The target was a STAS domain-containing protein from Cystobacterineae.

Target sequence: MSHTPFAPLSISPERIGRIIDVLSLISVGEFSAERTTIDIREQDELAALEETLNIFVRELASTRREHEEALTRLAASHRELEEKLATIDRQRDAIRDLSTPIIELWDDILTLPIVGVVDTQRAMEMTERLLHRVVQGKARCVIIDLTGVEVVDTMTANHFIKMVGSARLLGAYCVVTGISPVIAQTLVQIGVDLREVKTLGSLKEGLRDCFLHLNGRGAGAHR

Starting minibinder sequence: RSRFERRLDEVLESLPGLSFEEKVDAIADFLEPMIEEILSKYGAREAEEMFGEAIRRMKEFLR

All structures and outcomes here were computed, and none rests on a binding measurement.

The first trial changed binder valine 24 to methionine. In helix 2, the valine had rested against target Arg208 and Phe211. The score was essentially unchanged, so the starting design remained the baseline. Met24 touched only Phe211, and its extra length brought no evident benefit.

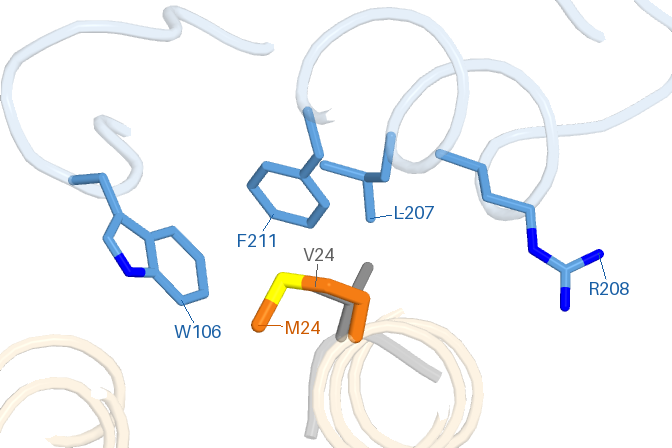
Valine 24 to methionine near target Trp106, Leu207, Arg208 and Phe211, with the old side chain gray, the new one orange and target residues blue. Only one of the repeated predictions is pictured each time, with dashes for its possible hydrogen bonds; only those that persist from model to model count as bonds in the text.

Phenylalanine 51, which lay in binder helix 3 against target Ile103, was mutated to glutamate. The variant was far inferior by the score and could not be placed reliably on the target. A charge probably suited this hydrophobic strand surface poorly.

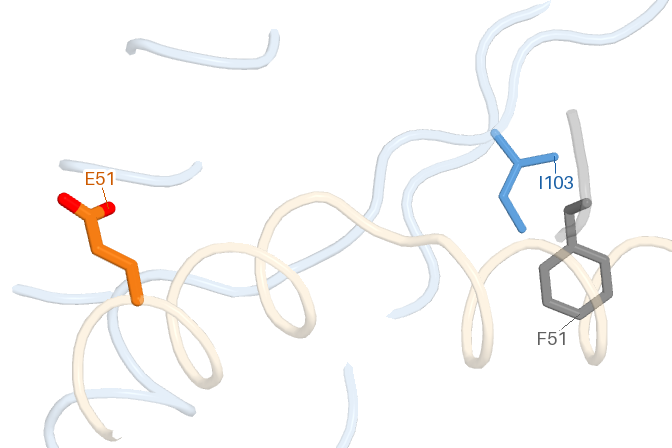
Phenylalanine 51 to glutamate beside target Ile103, with the variant overlaid on the earlier pose.

Isoleucine 55 to leucine altered a helix 3 contact with target Leu105. Computed binding stayed about level, and the baseline stood. Leucine, similar in size and hydrophobicity, met the same residue.

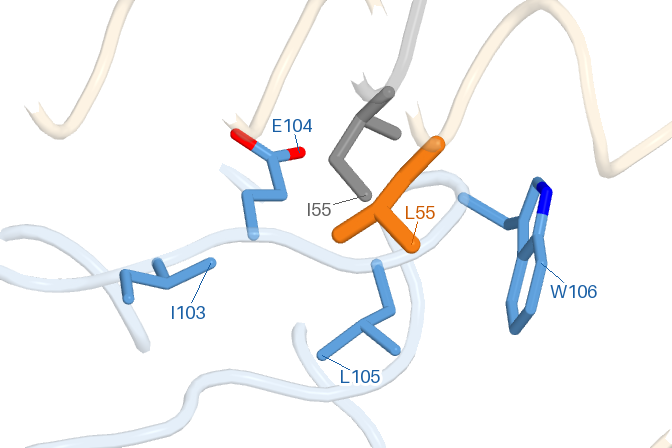
Isoleucine 55 to leucine near target Ile103, Glu104, Leu105 and Trp106.

The next trial combined glutamate 48 to glutamine with isoleucine 55 to lysine. Binder Glu48 had touched target Pro101, hydrogen-bonded to the Ile102 backbone and paired with Arg129, while Ile55 had met Leu105. The pair was computed to be favorable and entered the baseline. The binder shifted: Gln48 hydrogen-bonded to the target's Glu104 backbone, and Lys55 lay against Trp106 and formed a salt bridge with Asp107. These polar links may have anchored helix 3, although neither mutation was tested alone.

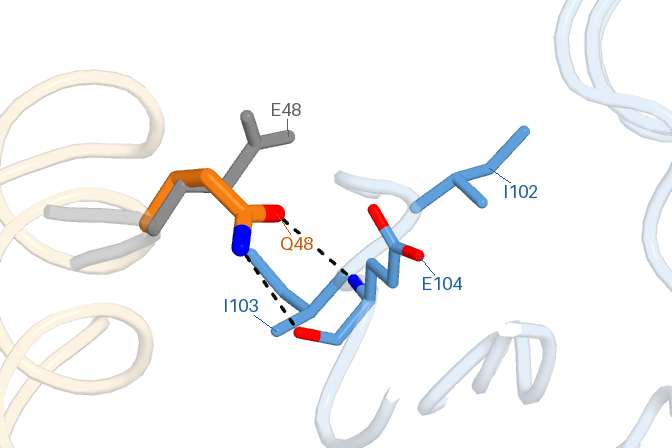
Glutamate 48 to glutamine near target Ile102, Ile103 and Glu104, with the old binder overlaid on the new pose.

Alanine 28 to leucine was tried with alanine 44 to arginine. Binder Ala28 had sat against target Lys204 and Leu207, and Ala44 had grazed Pro101 and Ile103. By the model, the variant was much less likely to bind, and its position was uncertain. Either larger side chain could have crowded the interface.

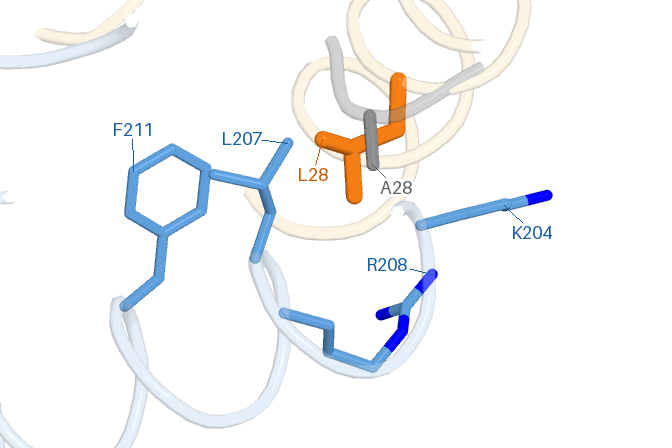
Alanine 28 to leucine near target Lys204, Leu207, Arg208 and Phe211.

Phenylalanine 20 to methionine came with lysine 59 to tyrosine. Binder Phe20 had contacted target Leu212, Asn215 and Arg217; Lys59 had leaned on Trp106 and paired with Asp107. Computed binding fell sharply, leaving no dependable arrangement to inspect. Removing the salt bridge was one plausible cause.

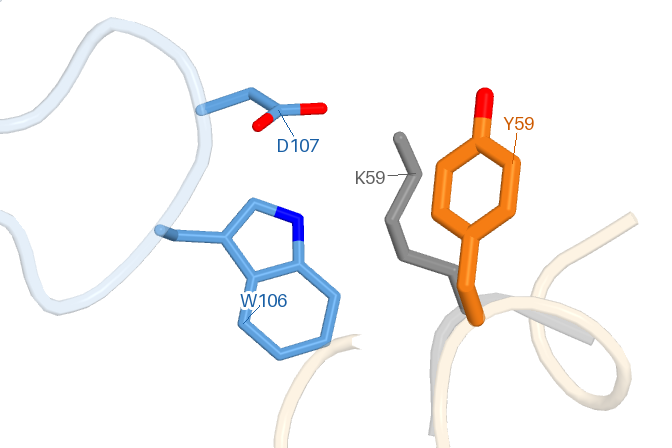
Lysine 59 to tyrosine beside target Trp106 and Asp107.

Isoleucine 27 to leucine and phenylalanine 51 to tyrosine followed. The binder's isoleucine had touched target Trp106 and Phe211, and its phenylalanine Leu105. Together the mutations were expected to hurt severely, and no convincing complex emerged. These hydrophobic sites may have been sensitive to altered branching or an added hydroxyl.

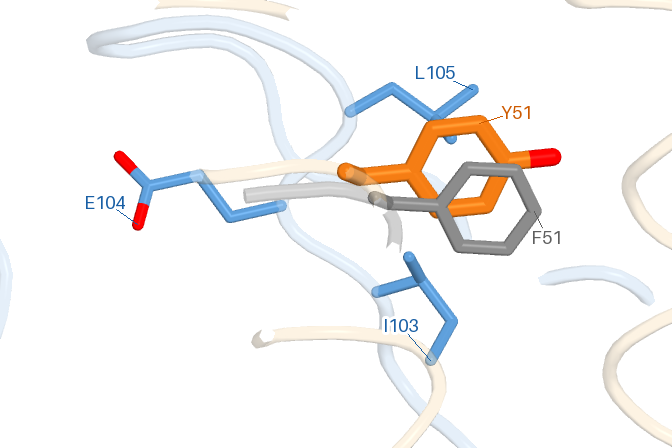
Phenylalanine 51 to tyrosine near target Ile103, Glu104 and Leu105.

Alanine 47 to glutamate was paired with lysine 55 to arginine. Binder Ala47 had brushed target Ile103, while Lys55 had engaged Trp106 and Asp107. The result was computed to be strongly unfavorable, with the binder's placement unresolved. Arginine preserved the positive charge, so its bulkier tip or the new acid near Ile103 may have been responsible.

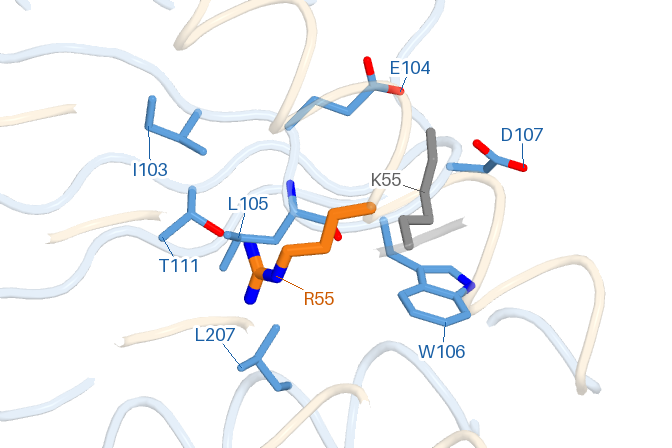
Lysine 55 to arginine near target Ile103 through Asp107, Thr111 and Leu207, with the variant overlaid on the earlier pose.

Glutamate 36, a binder helix 2 residue without a persistent target contact, was changed to tyrosine. This design was superior by the score and became the baseline. Tyr36 hydrogen-bonded to target Asp145 and Thr147 and lay against Leu203. Its ring probably delivered a hydrogen-bond donor to an acidic site that glutamate could not readily use.

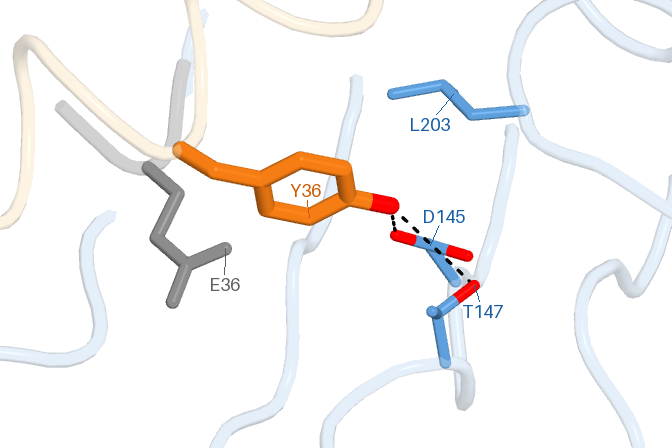
Glutamate 36 to tyrosine near target Asp145, Thr147 and Leu203.

Tyrosine 36 to arginine then replaced that link to target Asp145, Thr147 and Leu203. Computed binding went down. Arg36 formed a salt bridge with Asp145 but lacked the other two contacts, suggesting that charge pairing alone could not match the tyrosine's fit.

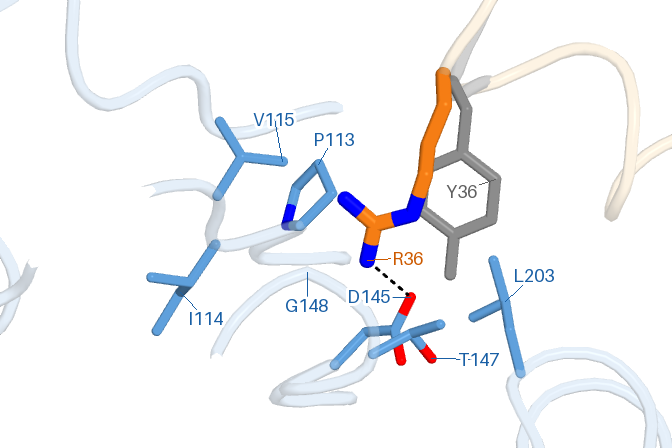
Tyrosine 36 to arginine near target Pro113, Val115, Asp145, Thr147 and Leu203.

Isoleucine 35 to histidine accompanied alanine 47 to phenylalanine. Binder Ile35 had nestled among target Ile103, Leu105, Thr111 and Pro113, whereas Ala47 had only skimmed Ile103. The combination was expected to hurt. His35 met Leu105, Pro113 and Leu203, and Phe47 met Ile103 and Leu105, but binder Gln48 lost its backbone hydrogen bond. That loss, or a polar ring in a largely hydrophobic patch, may have outweighed the added packing.

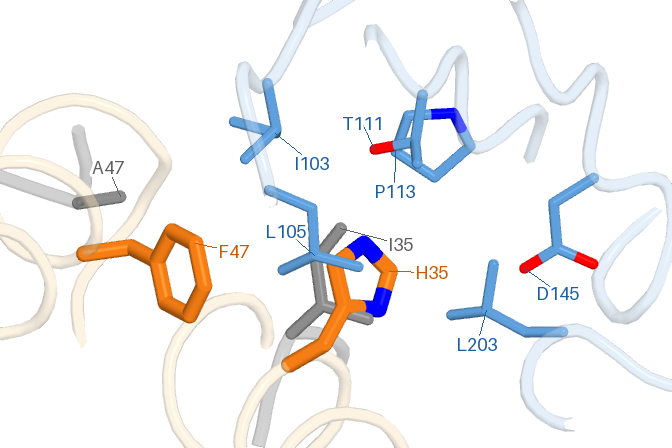
Isoleucine 35 to histidine and alanine 47 to phenylalanine near target Ile103, Leu105, Thr111, Pro113, Asp145 and Leu203.

Phenylalanine 20 to tyrosine was combined with valine 24 to glutamate. Binder Phe20 had rested on target Asn215, and Val24 on Arg208 and Phe211. The model rated this variant more likely to bind, and both mutations joined the baseline. Tyr20 made only slight contact with Asn215, while Glu24 hydrogen-bonded to it and still touched Phe211. The new bond was a plausible benefit, but its contribution was not isolated.

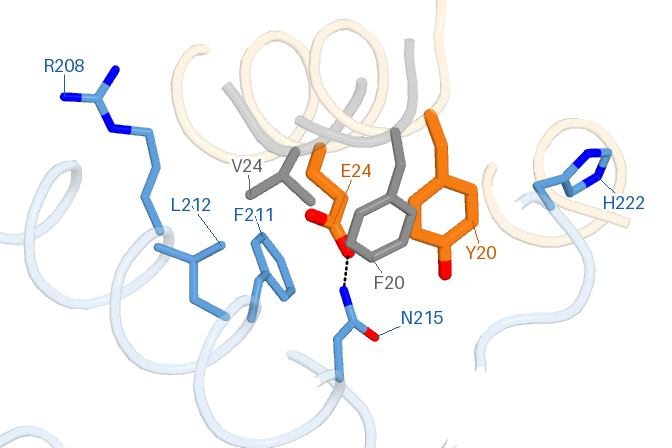
Valine 24 to glutamate and phenylalanine 20 to tyrosine near target Arg208, Phe211, Leu212, Asn215 and His222.

Leucine 39 to phenylalanine was tested with glutamine 48 to tyrosine. Binder Leu39 had contacted target Pro101, Ile103 and Pro113; Gln48 had touched Ile103 and bonded to the Glu104 backbone. The design was markedly inferior by the score. Phe39 reached Ile95 and Leu98 but left Pro113, and Tyr48 found no lasting partner. Losing the amide's hold on the strand probably contributed.

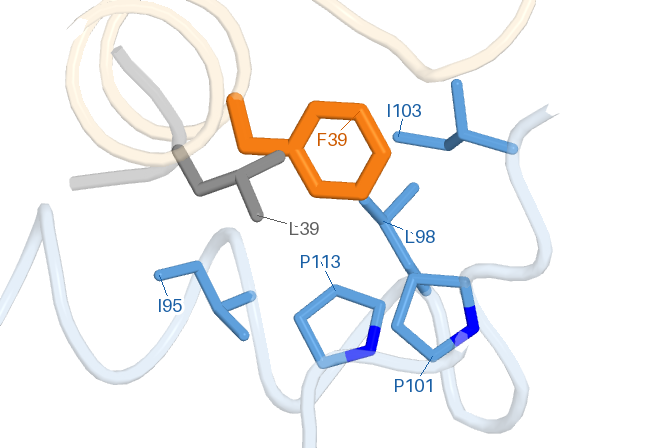
Leucine 39 to phenylalanine near target Ile95, Leu98, Pro101, Ile103 and Pro113.

Phenylalanine 51 to glycine and lysine 59 to tryptophan altered the binder residues that had met target Leu105 and the Trp106–Asp107 pair, respectively. Computed binding dropped steeply. The binder moved, Gly51 made no steady contact, and Gln48 lost its backbone bond. Trp59 touched both of the lysine's partners, with a hydrogen bond replacing the salt bridge. Glycine may have both left a cavity and weakened the helix.

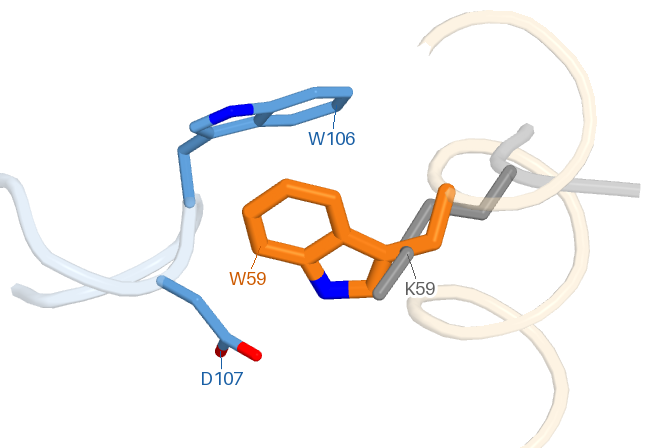
Lysine 59 to tryptophan beside target Trp106 and Asp107.

Isoleucine 35 to glutamate was made alongside phenylalanine 51 to methionine. Both binder residues had touched target Leu105, and Ile35 also Thr111 and Pro113. The pair was computed to be unfavorable. Glu35 sat close to the like-charged target Asp145, Met51 scarcely reached Leu105, and binder Tyr36 lost both hydrogen bonds. Repulsion and thinner hydrophobic packing were likely causes.

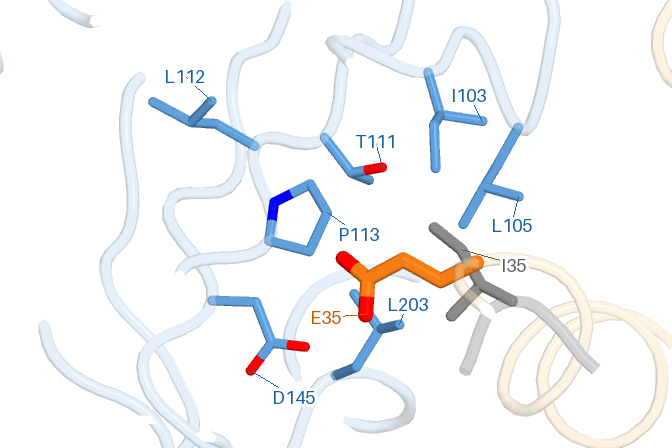
Isoleucine 35 to glutamate near target Ile103, Leu105, Thr111, Pro113, Asp145 and Leu203.

Tyrosine 36 and alanine 44 were each mutated to phenylalanine. The binder's tyrosine had bonded to target Asp145 and Thr147, and its alanine had touched Pro101. By the model, binding became less likely. Phe36 lay against Pro113 and Val115 instead, and Phe44 against Ile102 and Ile103. This was consistent with the hydroxyl mattering, though the second mutation clouded the comparison.

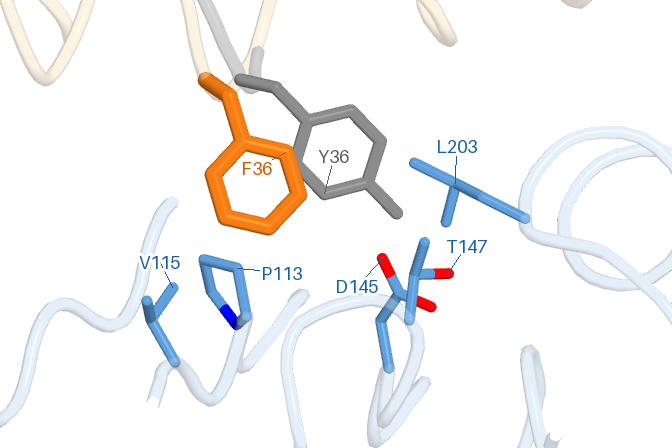
Tyrosine 36 to phenylalanine near target Pro113, Val115, Asp145, Thr147 and Leu203.

Alanine 28 to glycine was coupled with lysine 59 to glutamate. Binder Ala28 had met target Leu207, and Lys59 had engaged Trp106 and Asp107. The variant was inferior by the score. Gly28 only grazed Lys204 and Leu207, while Glu59 kept Trp106 but brought a negative charge near Asp107. Binder Tyr36 also lost its bond to Thr147. Charge repulsion and the missing methyl group may both have counted.

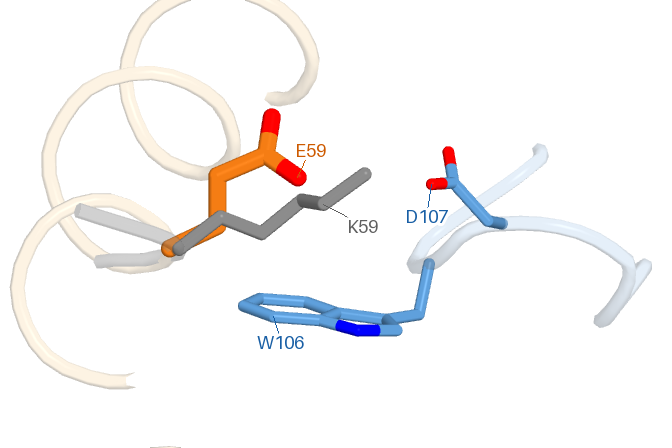
Lysine 59 to glutamate beside target Trp106 and Asp107.

The best design carried Tyr20, Glu24, Tyr36, Gln48 and Lys55. It was far superior to the start by the score, and its interface was predicted with confidence.

Final sequence: RSRFERRLDEVLESLPGLSYEEKEDAIADFLEPMIYEILSKYGAREAQEMFGEAKRRMKEFLR

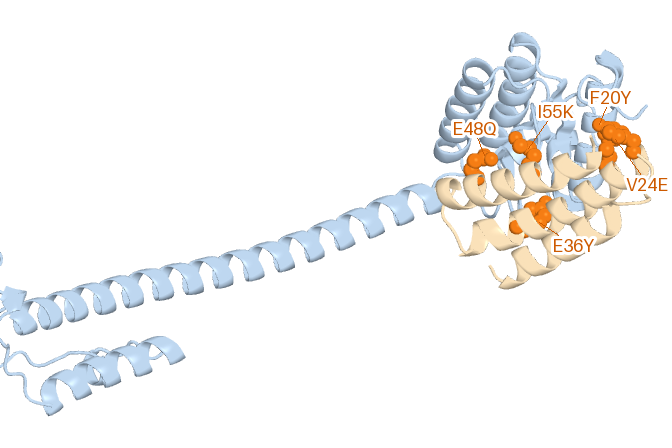
The final complex, with the target pale blue, the binder pale orange and side chains that differ from the start as orange spheres.

The predictions favored a hydrophobic center, with binder Leu31, Ile35, Leu39 and Phe51 covering the target surface around Ile103, Leu105 and Pro113. Binder Ile27, Met58 and Leu62 surrounded target Trp106, and a small Ala28 fitted against Leu207.

Around that center, the favored polar contacts were Tyr36 to target Asp145 and Thr147, Gln48 to the Glu104 backbone, Lys55 and Lys59 to Asp107, and Glu24 to Asn215. Binder Asp25, Asp29 and Glu32, never varied, met the target helix bearing Lys204 and Arg208.

The predictions argued against replacing Phe51, placing polar groups at binder position 35, putting acids beside target Asp107 or Asp145, and enlarging the alanines at binder positions 28, 44 and 47. Most of these cautions came from paired mutations, so individual effects remained uncertain.